Nanobody design against a tetratricopeptide repeat protein from Oceanospirillales

The target is a tetratricopeptide repeat protein from Oceanospirillales, possibly just one domain of it. The site is made of helices and neighbouring loops, with a mix of aromatic, polar and charged side chains.

Target sequence: MSSIIFFFRQPGRLLSRWLLGVGLLALLAGCGSYQVSGGVSEGIDLAYQQYAEGDCVSTIQTLSRVERMLRSYRFLQPEVSLLRGLCLERQGYFVDAMETYNYIVTTFPQSEYAYRAKARLKVLSTQPAS

Starting nanobody: EVQLVESGGGLVQPGGSLRLSCAASGSTSGYLGMAWYRQAPGKGRELVAGIFNGGYIDYADSVKGRFTISRDNAKNTLYLQMNSLRPEDTAVYYCAFHQRPLFSHRLIEYWGQGTLVTVSS

Co-folded model of the target and the binder:
């Protein structure tokens, strides 16, 4: 029985545990939502956390692991690629960042991340050579 | 929570056509996309076709040119027009709704119960 039948042993000992057991069985009848298996969701969350902490080395490593899991979730690729591009840009790898942004724009032109990638390309194309 | 109601499966001869429908209802905030997946006996579930936020459409290579995905945004209904069906298309077809809750990067997926498509003479 999952955490819900916990109940505590009180001093007890516990007549109410039978009632909770019955109620729990009734509540398990519904269809449920599913979290993405294989750690894709967790990997994206970790990558954003690492990015927010300024750790682009770890961010890019985490994003590379996530990308290997995107076979059935290709719709997540433009977001993952944008975050990689932002990290490359922050690290001063401007050619690699622009290649990443161009990949998003070319491959996922209707994505909101393509709009953001275009904005970054525009900024980078108007800067003096680094 | 999102509920999905699928319809349109059945038995069809090779070369035939079917149209699958999936009506979505409930809380649709955080929408990322809707897609059809399929699972043939003894195989894993695979993406068939999807429409994702920003209008990005993805098809499995095996169905390009034969299947067409579309969505009626007013009715929150996803359609899959399946033409030139082959025995290899025999599978249970599942509708999926992909969602990301506000303030989270977590992906939540809702699944229909599936509709069987059998392509056989």
């Amino acid at each position: 029985m999952s955490s819900i039948i916990f109940f505590f042993r009180q001093p007890g000992r516990l007549l109410s545990r039978w009632l909770l057991g019955v109620g729990l069985l009734a509540l398990l009848a519904g269809c449920g939502s599913y979290q993405v298996s294989g750690g894709v969701s967790e990997g994206i969350d970790l990558a954003y956390q690492q990015y927010a902490e300024g750790d682009c080395v770890s961010t890019i490593q985490t994003l590379s692991r996530v990308e290997r899991m995107l076979r059935s979730y290709r719709f997540l690729q433009p977001e993952v690629s944008l975050l990689r591009g932002l990290c490359l840009e922050r690290q001063g790898y401007f050619v690699d960042a622009m290649e990443t942004y161009n990949y998003i724009v070319t491959t996922f032109p209707q994505s909101e991340y393509a709009y953001r990638a275009k904005a970054r390309l525009k900024v980078l194309s108007t800067q003096p050579a680094s | 929570e999102v509920q999905l109601v699928e319809s349109g499966g059945g038995l069809v001869q090779p070369g035939g056509s079917l149209r699958l429908s999936c009506a979505a209802s409930g809380s649709t905030s955080g929408y990322l996309g809707m897609a059809w997946y399929r699972q043939a006996p003894g195989k894993g579930r695979e993406l068939v076709a999807g429409i994702f936020n920003g209008g990005y459409i993805d098809y499995a290579d095996s169905v390009k040119g034969r299947f067409t995905i579309s969505r009626d945004n007013a009715k929150n209904t996803l359609y899959l027009q399946m033409n030139s069906l082959r025995p290899e298309d025999t599978a249970v077809y599942y509708c999926a709704f992909h969602q990301r809750p506000l303030f989270s990067h977590r992906l939540i997926e809702y699944w229909g119960q599936g509709t069987l498509v059998t392509v056989s003479s």

Numbering runs sequentially along each chain, with no antibody scheme. Nothing here is measured: all structures and effects are predictions.

At the start, the binder's CDR1, CDR2 and CDR3 all meet target Phe75, with salt bridges to target Arg74 and Glu79 nearby. CDR3 also extends to the target helix carrying Ser41 and Tyr48 and the loop around Val36. Every change is in the binder, and each mutant is built on and compared with the baseline, meaning the best design so far.

H105I replaces a CDR3 histidine that rests against target Tyr48. Per the model, binding moves sharply downward. No reliable bound arrangement emerges, so there are no new contacts to read. A flat, polar ring probably suits this spot better than a branched hydrocarbon.

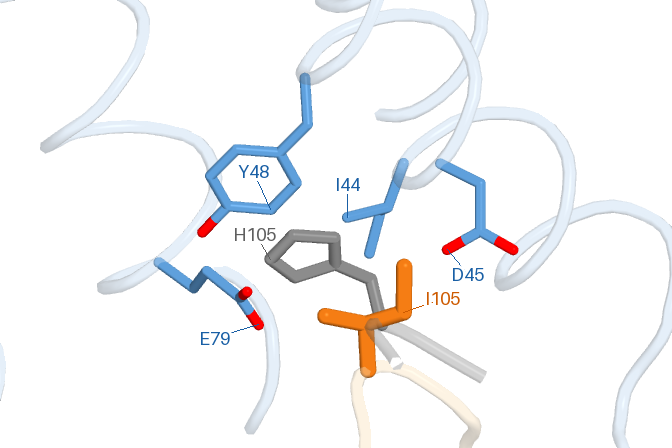
H105I near target Asp45 and Tyr48, with the old side chain gray, the new one orange and target residues blue. In every panel, a dashed line is a polar contact in that particular model; the description keeps to bonds found in a majority of the models.

D58A+I108L changes the CDR2 aspartate that pairs with target Arg74, plus a CDR3 isoleucine that only grazes target Tyr34. Together they seem to diminish predicted affinity greatly. The binder's placement becomes uncertain. Losing the salt bridge is the obvious suspect, but neither change is tested alone.

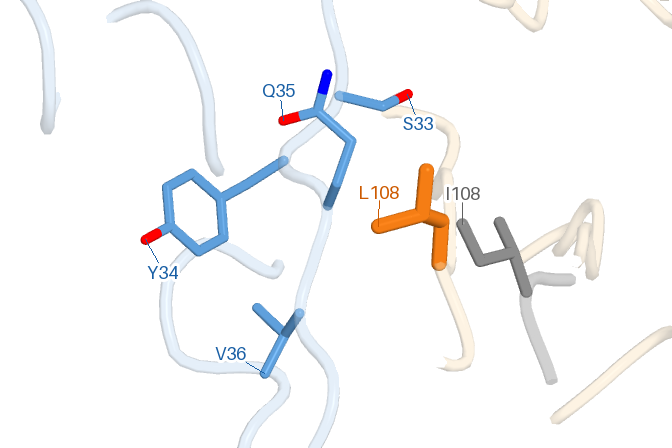
I108L beside target Tyr34, Gln35 and Val36.

R106A trims a CDR3 arginine lying against target Gln35. As a result, predicted affinity is neither gained nor lost to any real degree. The binder shifts: Ala106 brushes target Ser41 and Asp45, while binder Leu107 leaves target Phe75 and settles against Ser41. The long side chain looks dispensable, and Arg106 stays in the baseline.

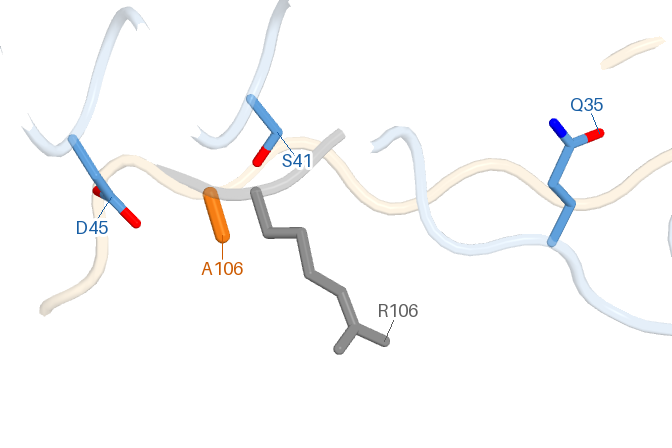
R106A with target Gln35, Ser41 and Asp45.

F52L swaps out a CDR2 phenylalanine that sits against target Phe75. With this change, the binder is expected to bind worse. The model cannot settle on a docking position. Leucine is still hydrophobic, so ring shape or size may be what counts here.

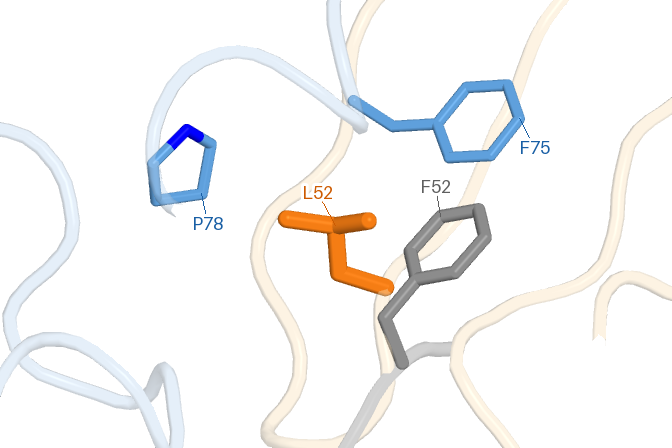
F52L near target Phe75 and Pro78.

F52S+R106N alters the binder's contacts with target Phe75 and Gln35, respectively. Predicted binding deteriorates badly. There is no trustworthy complex to inspect. Since position 106 tolerates alanine, suspicion falls on the serine.

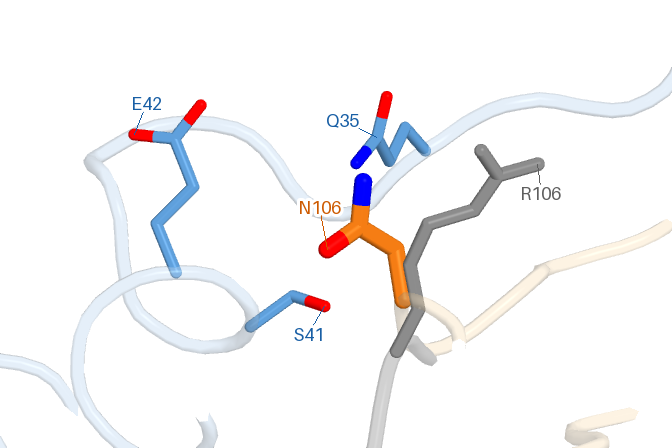
R106N laid onto the earlier design's pose, with target Gln35, Ser41 and Glu42.

F52S alone replaces the same ring beside target Phe75 and keeps binder Arg106. Modelled binding moves far downward. Placement is again unresolved, and the serine is enough to do that without R106N. A small polar side chain presumably leaves target Phe75 poorly covered.

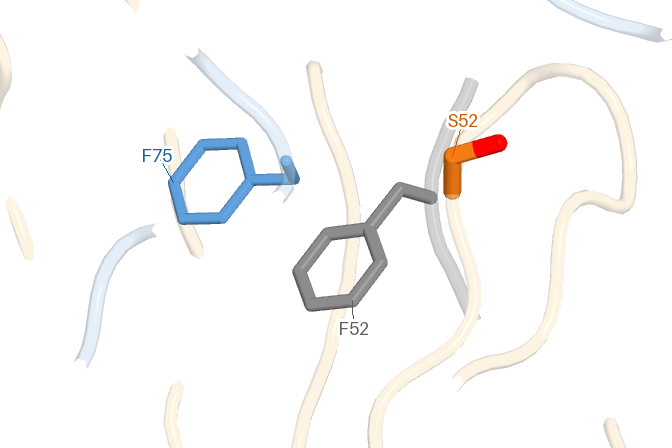
F52S laid onto the earlier design's pose, next to target Phe75.

D58G+E109Q changes the partner of target Arg74 and a CDR3 glutamate. That glutamate touches target Val36 and Tyr73, hydrogen bonds to Tyr73, and makes a backbone-to-backbone bond with target Tyr34. The pair seems to cut predicted affinity severely. No dependable binding mode appears. Both negative charges go at once and glycine may loosen CDR2, so the blame cannot be divided.

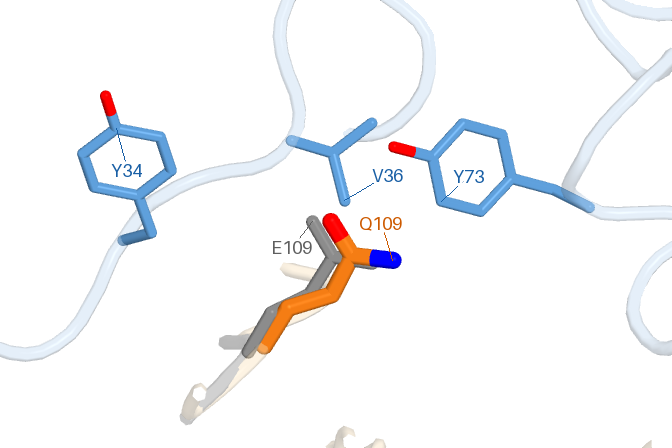
E109Q laid onto the earlier design's pose, with target Tyr34, Val36 and Tyr73.

L107I changes a CDR3 leucine that contacts target Val36, Tyr73 and Phe75 and makes a backbone hydrogen bond to target Ser41. Predicted affinity rises greatly, and this becomes the baseline. Ile107 keeps the Ser41 bond but trades the other contacts for target Leu76, while binder Arg106 now leans on target Asp45. Isoleucine branches closer to the backbone, which may seat the loop better against the helices.

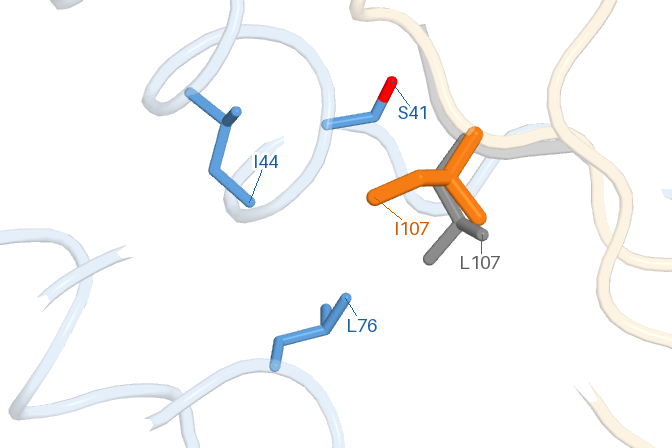
L107I with target Ser41, Ile44 and Leu76, the old binder laid onto the new pose.

F52V+I107L replaces the ring against target Phe75 and the isoleucine against target Leu76. This binder is expected to bind far worse. Its position on the target is uncertain. Either change could be responsible, since one removes the aromatic ring and the other undoes a large gain.

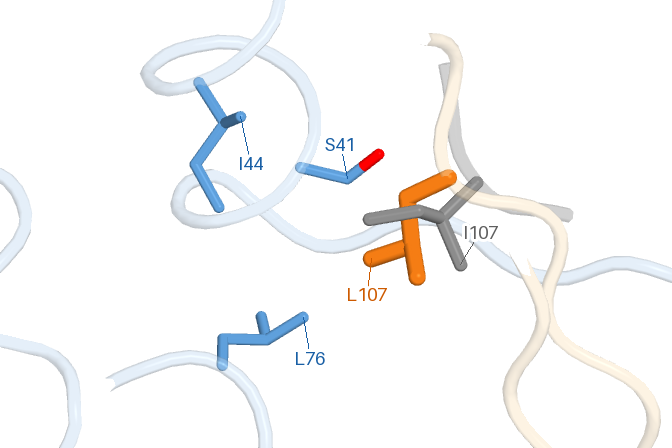
I107L near target Ser41, Ile44 and Leu76.

H105I+I107Y changes the CDR3 residues touching target Tyr48 and Leu76. Computed binding deteriorates steeply. The model offers no convincing complex. Tyrosine may be too bulky at 107, but H105I is already damaging alone, so this says little about it.

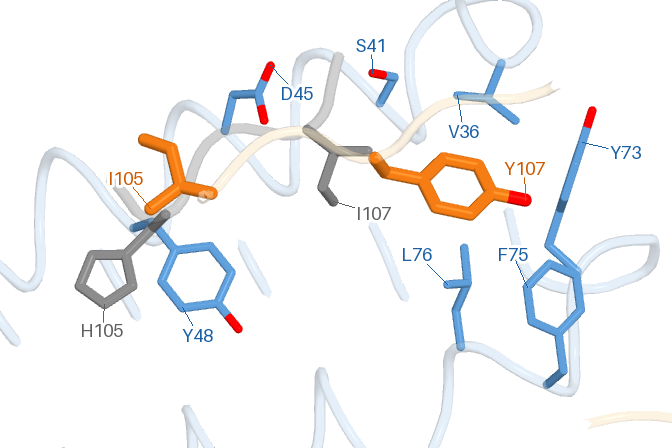
I107Y and H105I with target Ser41, Tyr48, Phe75 and Leu76.

R100K changes the CDR3 arginine that forms a salt bridge with target Glu79. Per the model, binding moves downward. Lys100 still makes the bridge, so the contacts do not explain the drop. Arginine's longer reach and broad guanidinium group may hold the carboxylate better.

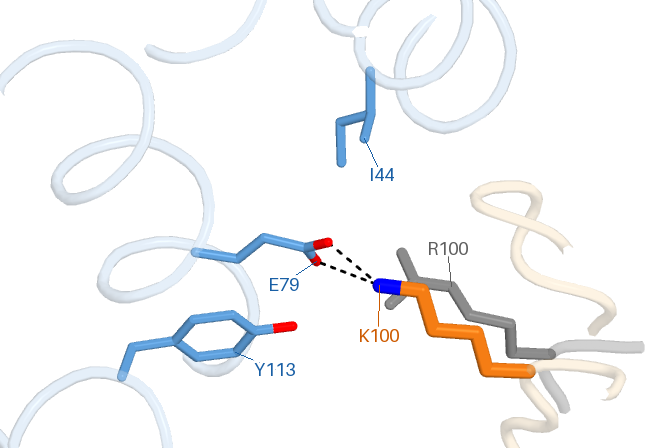
R100K with target Ile44, Glu79 and Tyr113.

N53G+H98F changes a CDR2 asparagine at the fringe of target Glu112 and a CDR3 histidine now lying against target Tyr73 and Phe75. The pair seems to enhance predicted affinity, and both changes join the baseline. Phe98 keeps the same partners, Gly53 skims target Gln110, and binder Arg45 gains a backbone hydrogen bond with target Ser72. A nonpolar ring plausibly suits those aromatics better, though glycine could also help by relaxing CDR2.

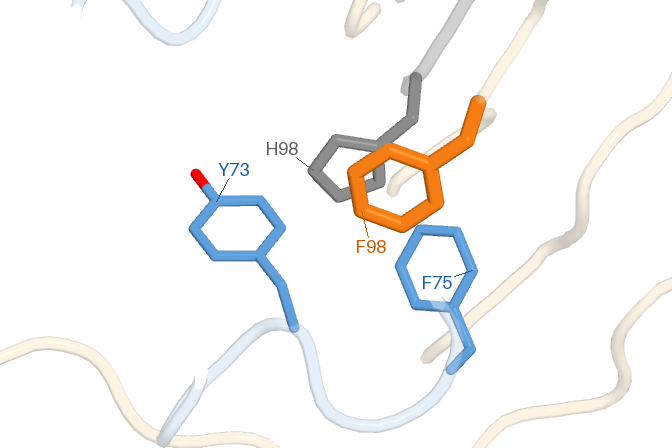
H98F beside target Tyr73 and Phe75.

L32I+Y56W+P101S touches all three CDRs. Binder Leu32 meets target Phe75, binder Tyr56 contacts target Phe75 and Phe108 and hydrogen bonds to Arg74, and binder Pro101 has no lasting partner. Predicted affinity is gained, and all three are carried forward. Ile32 stays on Phe75, and Ser101 remains uninvolved. Trp56 gives up the hydrogen bond but adds target Pro78 and Gln110, while binder His105 gains a backbone hydrogen bond with target Asp45. The broader indole is a tempting explanation, but this mutant cannot separate the changes.

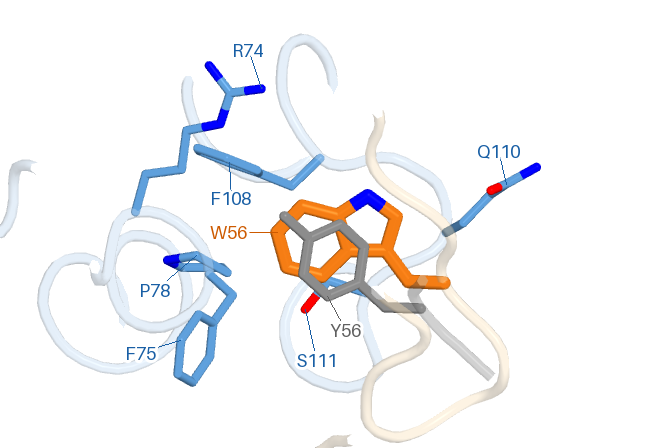
Y56W with target Arg74, Phe75, Pro78, Phe108 and Gln110.

W56Y+F98Y+I107L changes the tryptophan spanning target Phe75, Pro78, Phe108 and Gln110, the phenylalanine on target Tyr73 and Phe75, and the isoleucine on target Leu76. The binder is expected to bind much worse. Tyr56 misses Pro78, Tyr98 keeps its partners, and Leu107 touches target Val36 as well as Leu76. Binder Tyr59 loses a backbone hydrogen bond with target Arg74, while binder Tyr110 and Trp111 pick up target Ser33 and Tyr34. Given its earlier showing, leucine at 107 is a likely contributor, though the other changes may share the cost.

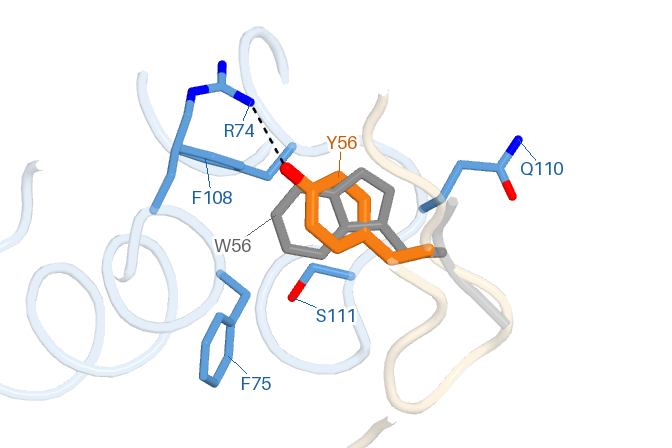
W56Y with target Arg74, Phe75, Phe108 and Gln110, the old binder laid onto the new pose.

F52I puts a branched side chain in place of the ring against target Phe75. Predicted binding deteriorates. Ile52 still reaches Phe75, but binder Trp56 loses target Pro78. As with leucine and serine, the likely problem is that a smaller, nonaromatic residue fills this space less well.

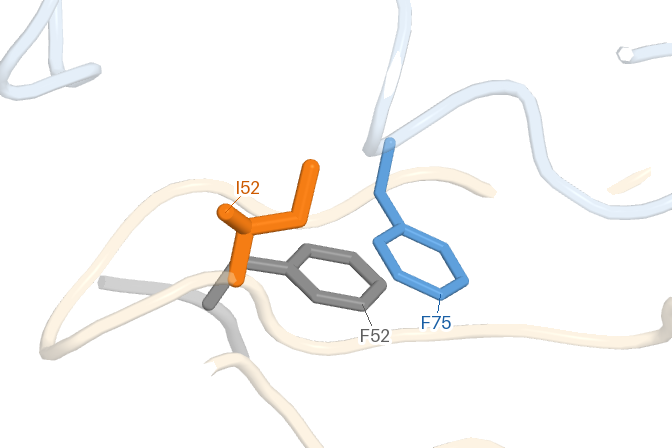
F52I next to target Phe75.

W56M replaces the indole covering target Phe75, Pro78, Phe108 and Gln110. Modelled binding moves neither clearly up nor down, so Trp56 stays. Met56 loses Pro78, keeps the rest and adds target Ser111. A long, flexible hydrophobe apparently serves here too, which suggests that neither the ring nor the Pro78 contact is essential.

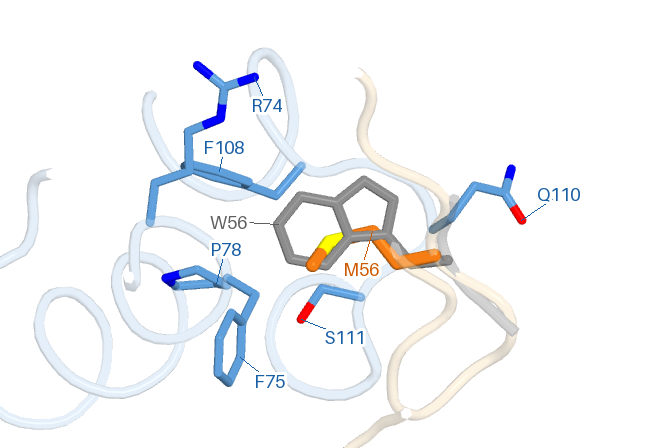
W56M with target Phe75, Pro78, Phe108, Gln110 and Ser111.

The best design overall carries L32I+N53G+Y56W+H98F+P101S+L107I. It is predicted to bind far better than the start, and its interface is modelled with confidence.

Final nanobody: EVQLVESGGGLVQPGGSLRLSCAASGSTSGYIGMAWYRQAPGKGRELVAGIFGGGWIDYADSVKGRFTISRDNAKNTLYLQMNSLRPEDTAVYYCAFFQRSLFSHRIIEYWGQGTLVTVSS

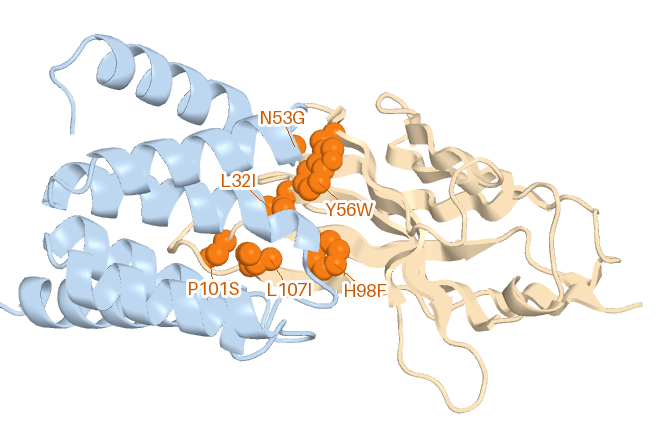
The whole final complex, with the target pale blue, the binder pale orange and side chains that differ from the start as orange spheres.

The predictions favor a hydrophobic cluster around target Phe75, formed by binder Ile32, Phe52, Trp56 and Phe98. Position 52 prefers phenylalanine to every replacement tried, whereas 56 accepts tryptophan or methionine. Ile32 and Phe98 fit the picture but arrive only alongside other changes. The clearest single predicted gain is isoleucine at binder 107, against target Leu76 with a backbone bond to Ser41.

Around that core, the predictions favor binder Arg100 opposite target Glu79 and binder His105 against target Tyr48. Binder Asp58, paired with target Arg74, and binder Glu109, bonded to target Tyr73 and Ser37, also look worth keeping, although that evidence comes from combined changes. Binder Arg106 ends up in a salt bridge with target Glu42, yet alanine is tolerated there in the starting design. The things to avoid, going by the model, are smaller nonaromatic residues at 52, lysine at 100, isoleucine at 105 and a return to leucine at 107.